# Fitting a nanobody to a VOC family protein

A protein surface that mixes charges, amides and small hydrocarbon groups poses an awkward problem: a binder must cover the nonpolar parts closely while compensating each polar group for the water it loses. Here that surface belongs to a VOC family protein from Alphaproteobacteria, and the binder is a nanobody.

Target sequence: MSTPISEHEPNLEQGPNLEHVNVTVTDPARTAELMNQIFGWKTRWHGPSLQGGYTYHVGTDDSYLALYTPSDPKDVDRNSKQTGNLNHVGVVVADLEAVEAQVKAAGFTPFNHANYKPGRRFYFHDNDNIEFEIVSYS

Starting nanobody: QVQLVETGGGLVQAGGSLRLSCATSGFTLKDTIAGWYRQAPGKERELVASISYLGSTLYADSVKGRFTISRDNAKNTISLEMNSLKPDDTAVYYCNIFQVKKRAPSNWGQGTQVTVSS

Predicted complex (target, then binder):
């Protein structure tokens, strides 16, 4: 399990911040590329995990997803209805329509479009059934 | 001042080719996704192709294999090479750039007309 502070010195003057979420995926390199295509996020680092398997870190300078695939990938459970599983990842964007166009071009299907204060949003599922909520407050 | 200027449109016969160019000025392209969009009369504007700062591309299914997007960050230009054109490609084509980390005003220009005759 990679430690959040291995690549950056934390900014303690701003208090605790959510730096990353680790998500088990079938193909970290492919998910990282999709995040670049859809959100413009960059691969910050990738390499073998100390406990086996492989990891990509993809995001911005301030926060990222750690995308992990185990070295023995039997029984990868992606059931989002189980207590403790990741329900969804929220991403705030400046231009909701532009990002939706990227999502469609990447081969995913936007759903549950909603316009209620304080913003507009839609959702999609990726190849590993990870649900993303894309929101704009513009 | 921030500007996006599209050129290269015109009238072409089906099966022909065009190369569109978008000159960008007045801002830094770091952490951007650049795209070509099109809008036919009575239809919504749609994404045709996009390219990230790192060169990763996406294409609408209707243009895959026929269109190629590229960017030259040193020259601040974004290009769309359009081959095997079909009448359904007739539209006004626009370029635009969105920034991942910051809100920027949408700066849709006048676009460039592409007309494909049968």
């Amino acid at each position: 399990m990679s430690t959040p502070i291995s690549e950056h010195e934390p900014n303690l003057e701003q208090g605790p911040n959510l730096e990353h979420v680790n998500v088990t995926v079938t193909d970290p390199a492919r998910t990282a590329e999709l995040m670049n295509q859809i959100f413009g996020w960059k691969t910050r680092w990738h390499g073998p995990s100390l406990q086996g398997g492989y990891t990509y870190h993809v995001g911005t300078d301030d926060s990222y997803l750690a995308l992990y695939t185990p070295s023995d990938p039997k029984d990868v459970d992606r059931n989002s209805k189980q207590t403790g599983n990741l329900n969804h990842v929220g991403v705030v964007v400046a231009d909701l329509e532009a990002v939706e166009a990227q999502v469609k071009a990447a081969g995913f299907t936007p759903f549950n479009h909603a316009n209620y204060k304080p913003g507009r949003r839609f959702y999609f599922h990726d190849n590993d059934n990870i649900e993303f909520e894309i929101v704009s407050y513009s | 001042q921030v500007q996006l200027v599209e050129t290269g449109g015109g009238l072409v016969q089906a099966g022909g080719s065009l190369r569109l160019s978008c000159a960008t000025s007045g801002f830094t392209l770091k952490d951007t996704i650049a795209g070509w969009y099109r809008q036919a009369p009575g239809k919504e504007r749609e994404l045709v192709a996009s390219i990230s700062y790192l060169g990763s591309t996406l294409y609408a299914d209707s243009v895959k294999g026929r269109f190629t997007i590229s960017r030259d960050n040193a020259k601040n230009t974004i290009s769309l090479e359009m081959n095997s054109l079909k009448p359904d490609d007739t539209a006004v084509y626009y370029c635009n750039i969105f920034q991942v980390k910051k809100r920027a005003p949408s700066n849709w220009g006048q676009g460039t007309q592409v007309t494909v005759s049968s």

All structures and binding effects are computed rather than measured, and may be mistaken. Numbering runs sequentially along each chain, not by an antibody scheme. Every edit is made to the baseline, the best nanobody so far.

## Trial 1: L58D

L58, in CDR2, has no assignable contacts, because the starting nanobody cannot be placed reliably on the target. Following L58D, the target is predicted to be bound less well than by the baseline. The variant's placement is also uncertain, so the structure offers no explanation, and leucine stays.

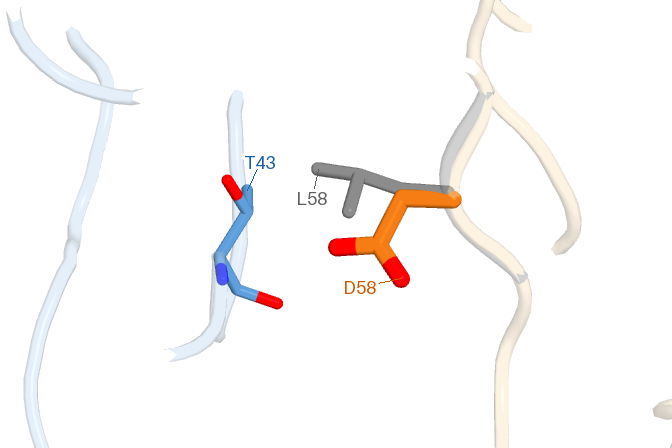
L58D near target T43, with the old binder laid onto the new pose, the old side chain gray, the new one orange and the target residue blue. These views use one predicted model apiece and draw its polar contacts as dashes; the description keeps to bonds found in a majority of the models.

## Trial 2: S52T and R103G

Neither S52 in CDR2 nor R103 in CDR3 has a dependable partner yet. In the model, the paired edits seem to help, and both enter the baseline.

A defined complex emerges, in which T52 hydrogen-bonds to and rests against target N36, while G103 grazes target A94. Threonine adds a methyl group beside its hydroxyl, and glycine removes a long, charged side chain. Either or both could be responsible.

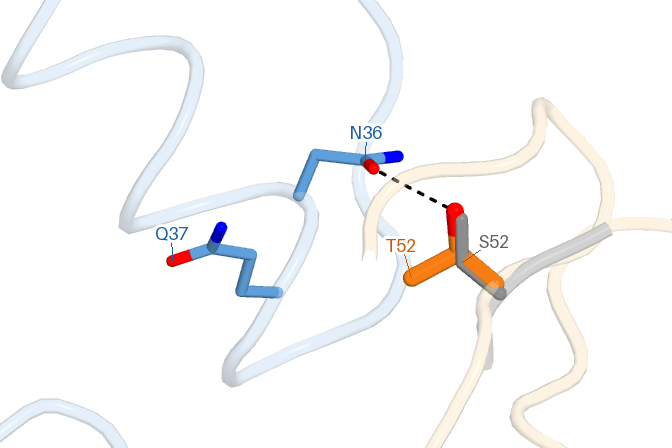
S52T beside target N36 and Q37.

## Trial 3: L54I

L54, in CDR2, makes only glancing contact with target N36. For L54I, the prediction is an improvement on the baseline, and the edit is kept. Isoleucine settles against that asparagine, although binder S106 loses its packing with target D95. Branching nearer the backbone may suit the loop at this stage.

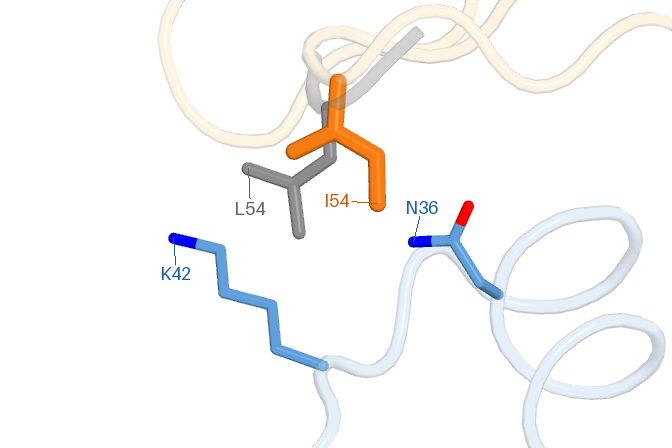
L54I with target N36 and K42.

## Trial 4: F98L

The ring of F98, in CDR3, lies against target V99. With F98L, binding is expected to be stronger, and the variant becomes the baseline.

Leucine meets target A98 instead. Binder I33 now reaches target F39, binder Y37 hydrogen-bonds to the backbone of target A98, and binder S106 regains target D95. The smaller side chain probably lets the surrounding surfaces seat more closely.

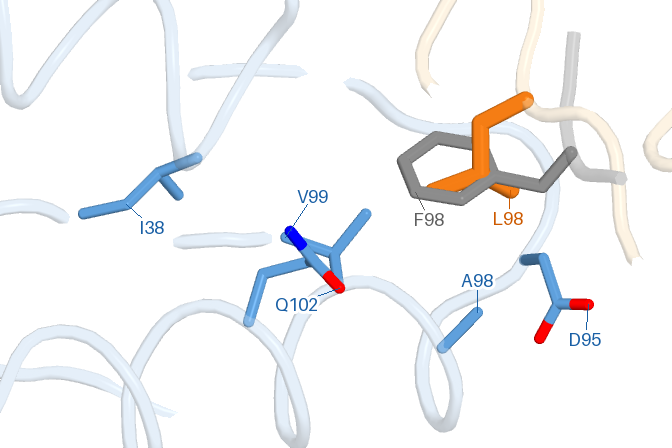
F98L among target I38, D95, A98, V99 and Q102.

## Trial 5: Y53D

Y53, in CDR2, has no lasting contact with the target. The Y53D edit appears to help predicted binding and is carried forward.

Aspartate forms a salt bridge with target K42, a strand residue, and that charge pairing is the likeliest source of the gain. Binder I54 also comes against this lysine, while in the framework Y37 gains a hydrogen bond to target Q102 and L47 meets target A105.

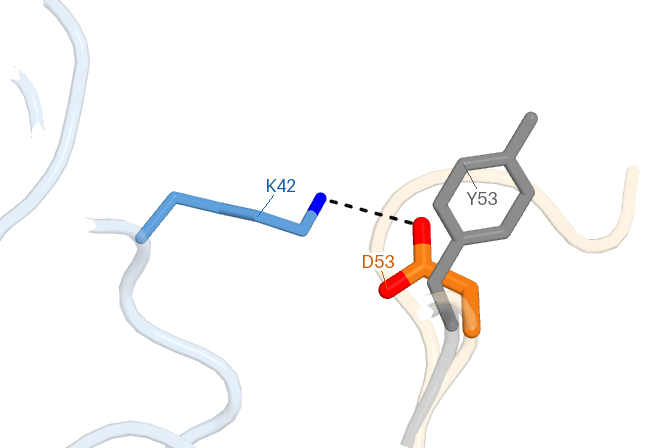
Y53D beside target K42.

## Trial 6: L58Q

Binder L58 now spans target Q37, A105 and A106, which belong to two helices. L58Q is computed to be a large regression from the baseline and is dropped.

Glutamine keeps the first two contacts but misses target A106. Binder Y37 and L47 also lose their packing with target A98 and A105, respectively. A polar amide is presumably a poor partner for alanine methyl groups.

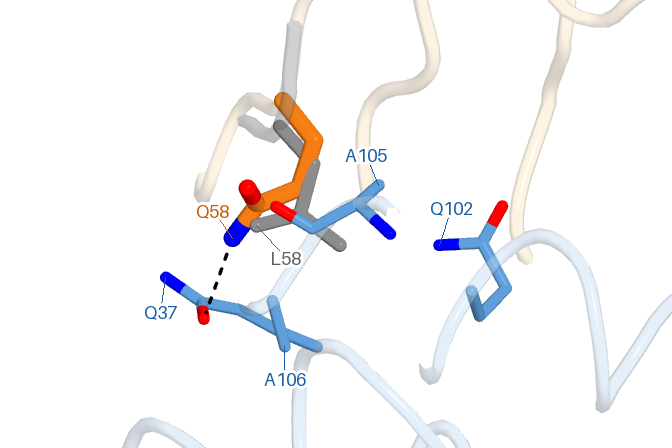
L58Q with target Q37, Q102, A105 and A106.

## Trial 7: V100L

V100, in CDR3, sits against G40 in a target loop. After V100L, modelled binding is weaker than the baseline's, so valine stays.

Leucine only skims target F39, G40 and W41. Binder Y37 loses its bond to target Q102, and binder L47 its packing with target A105. Glycine presents little but backbone, so a longer side chain may prop the surfaces apart.

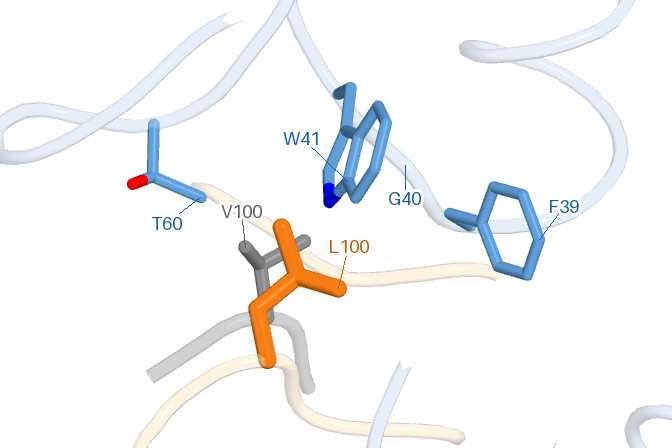
V100L near target F39, G40, W41 and T60.

## Trial 8: S50R

S50, in CDR2, hydrogen-bonds to target Q102. The S50R edit seems to hurt predicted binding badly and is discarded. The nanobody no longer has a reliable placement. Arginine probably cannot fit where serine's short side chain does, though no contacts are available to confirm this.

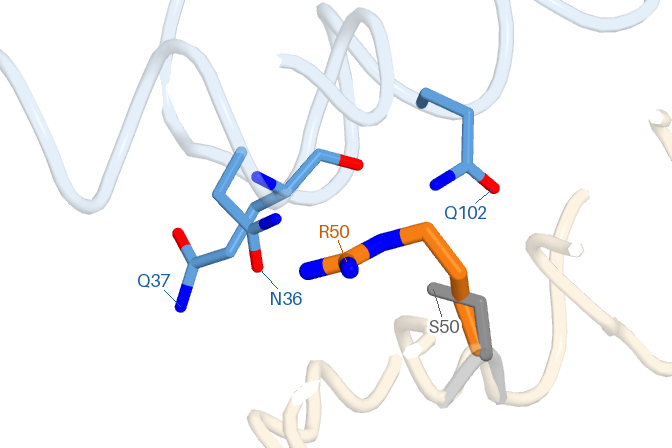
S50R laid onto the earlier design's pose, with target N36, Q37 and Q102.

## Trial 9: L58T

The baseline's L58 touches target Q37, A105 and A106. For L58T, the calculation gives a step backward, and leucine is retained. Threonine holds only target A105, and binder Y37 loses its bond to target Q102. This side chain looks too short to bridge the helices.

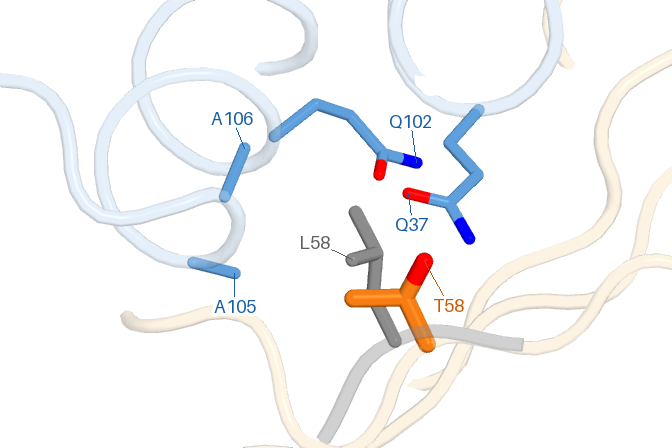
L58T with target Q37, Q102, A105 and A106.

## Trial 10: I54L

Binder I54 rests against target N36 and K42. Following the reversion I54L, the target is predicted to be bound about as well as by the baseline, which keeps isoleucine.

Leucine retains only the lysine contact. Isoleucine's earlier advantage thus seems to depend on context, perhaps mattering less once neighbouring D53 anchors the loop.

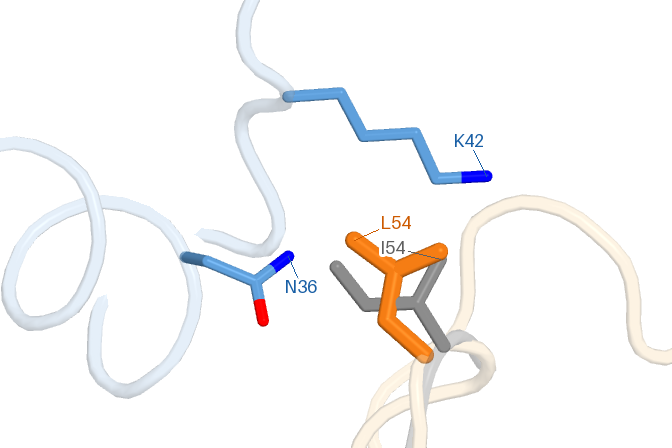
I54L with target N36 and K42.

## Trial 11: D31S

D31, in CDR1, forms a salt bridge with target K42. In the model, D31S seems to hurt, so aspartate remains.

Serine scarcely reaches the lysine, and binder Y37 loses its interactions with target A98 and Q102. Binder D53 apparently cannot make up for the missing charge, possibly because the binder's own positive K30 also lies near target K42.

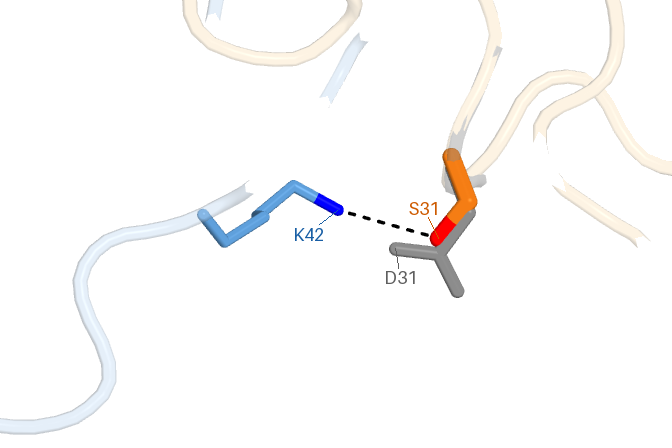
D31S beside target K42.

## Trial 12: S50H

Binder S50 offers its hydroxyl to the amide of target Q102. S50H comes out as a severe predicted regression and is set aside. No trustworthy arrangement of the complex remains. Histidine is usually neutral yet fares like arginine, which suggests that bulk is the shared problem.

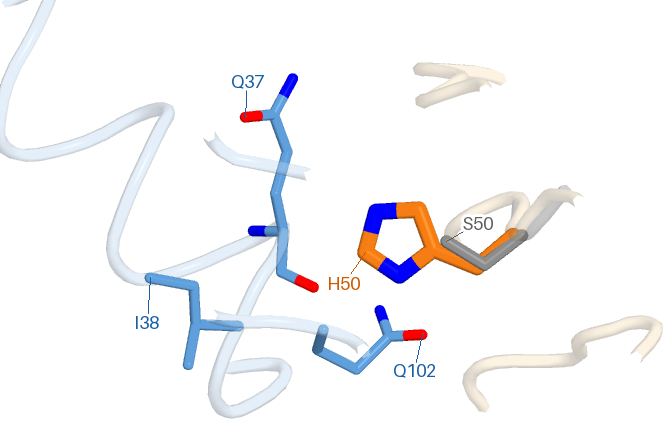
S50H laid onto the earlier design's pose, with target Q37, I38 and Q102.

## Trial 13: T52A

Binder T52 both hydrogen-bonds to and lies against target N36. With T52A, binding is expected to fall below the baseline's, and threonine stays.

Alanine merely brushes the asparagine. Binder S56 shifts a hydrogen bond from target Q37 to N36, and binder Y37 loses its bond to target Q102. Threonine's hydroxyl and shape probably both contribute, although this does not reveal what R103G added.

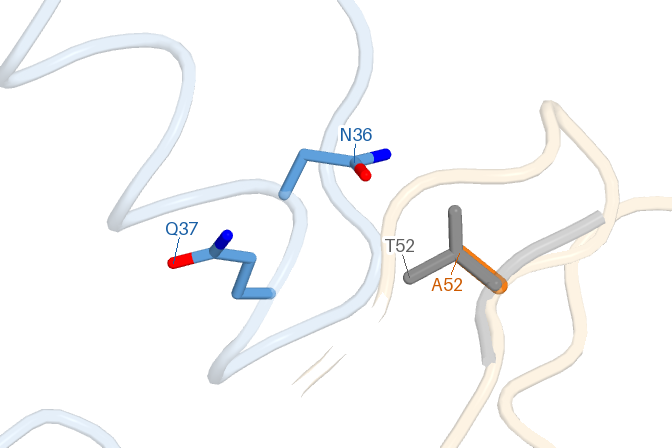
T52A beside target N36 and Q37.

## Trial 14: L58F

Binder L58 lies across target Q37, A105 and A106. The L58F edit appears to weaken computed binding and is not kept.

Phenylalanine contacts only target A105. Binder L98 picks up target V99, but binder Y37 loses its hold on target A98 and Q102. Hydrophobicity alone seems insufficient, as a flat ring may not follow this surface the way branched leucine does.

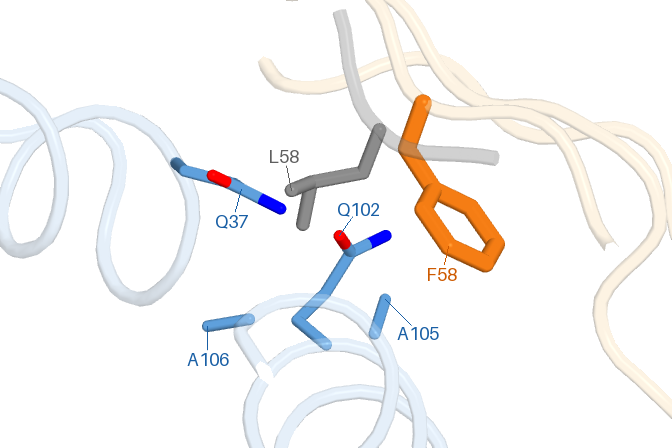
L58F with target Q37, Q102, A105 and A106.

## Trial 15: S56N

S56, in CDR2, hydrogen-bonds to target E33 and Q37. For S56N, the prediction is essentially no change, and the baseline stands. Asparagine bonds to target N36 instead, while binder L58 gains contact with target Q102. This polar helix face seems to offer alternative partners of similar value.

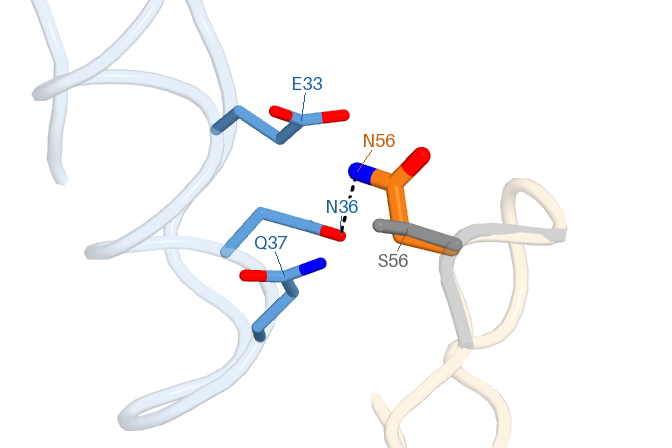
S56N near target E33, N36 and Q37.

## Trial 16: L58G

The side chain of binder L58 links target Q37 with A105 and A106. Following L58G, predicted binding is far weaker than the baseline's, and the edit is dropped.

Glycine has only a faint contact with target Q37, and binder Y37 again loses target A98 and Q102. Removing the side chain likely leaves a gap and loosens the backbone.

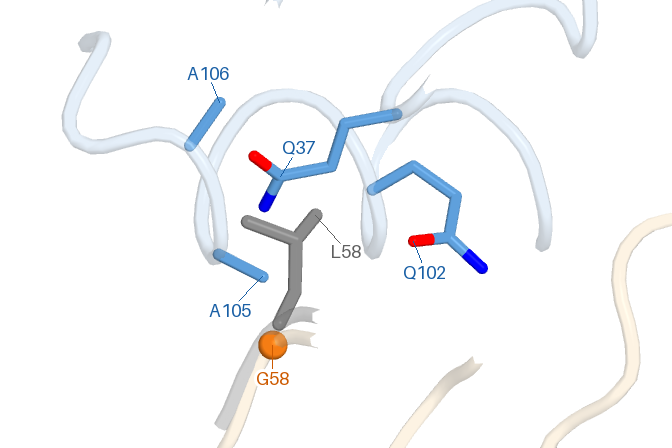
L58G with target Q37, Q102, A105 and A106.

## Trial 17: K102R

Binder K102, in CDR3, just grazes target D62. The K102R edit seems to do little to modelled binding, so lysine stays. Arginine finds no persistent partner, suggesting that this position is peripheral despite the nearby acid.

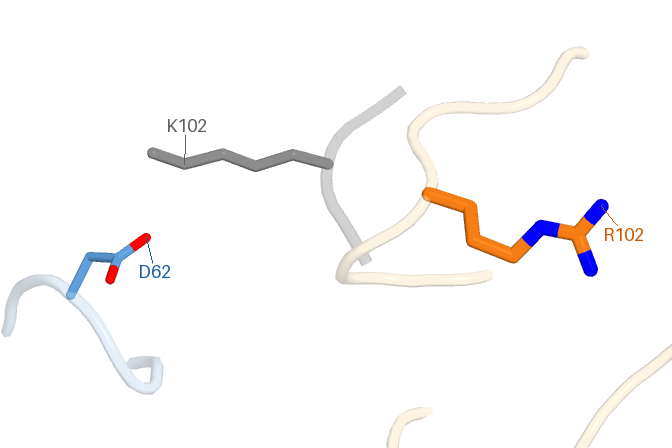
K102R near target D62.

## Trial 18: I33V

Binder I33, in CDR1, leans on target F39 and G40. I33V is computed to be about level with the baseline and is not adopted.

Valine lightly touches target N36, Q37, F39, G40 and Q102. Target A98 loses its backbone bond to binder Y37 and its packing with binder L98. The contacts do not explain why these losses cost so little.

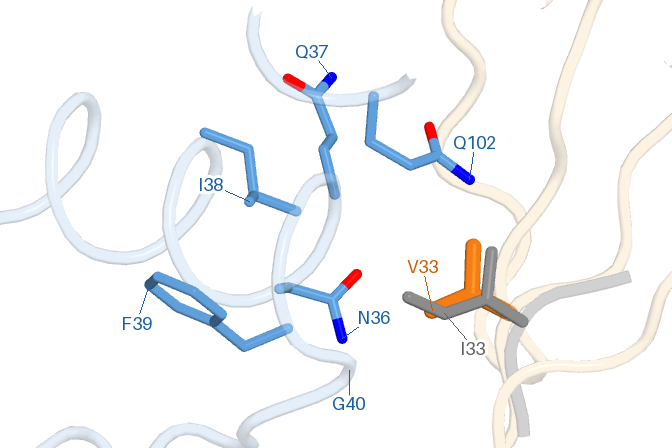
I33V among target N36, Q37, I38, F39, G40 and Q102.

## What this target wants

The best design carries S52T, Y53D, L54I, F98L and R103G. It is predicted to bind far better than the starting nanobody, through a confidently modelled interface.

Final sequence: QVQLVETGGGLVQAGGSLRLSCATSGFTLKDTIAGWYRQAPGKERELVASITDIGSTLYADSVKGRFTISRDNAKNTISLEMNSLKPDDTAVYYCNILQVKKGAPSNWGQGTQVTVSS

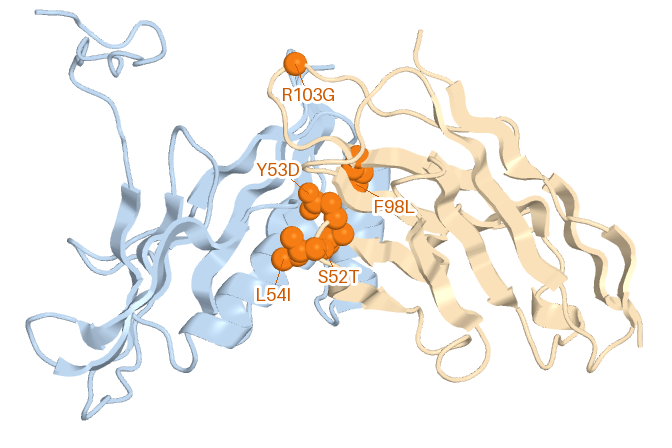
The final complex, with the target pale blue, the binder pale orange and the side chains that differ from the start as orange spheres.

On the polar part of the site, the predictions favor aspartates at binder positions 31 and 53, both paired with target K42. They also favor compact hydroxyl side chains facing amides: binder S50 for target Q102, and binder T52 for target N36.

The nonpolar contacts favor aliphatic side chains of matched size: binder L58 across target Q37, A105 and A106, binder L98 on target A98, and binder V100 on target G40. The framework takes part too, with Y37 and L47 lying along the helix that carries target Q102, and W108 bonding to target D95, though none of these is tested by an edit.

Binder positions 33, 54, 56 and 102 tolerate the conservative swaps tried in this final background. The predictions argue against bulk at binder positions 50 and 100, phenylalanine at 98, removing the charge at 31, trimming 52 to alanine, and replacing L58 with a shorter, polar or aromatic residue.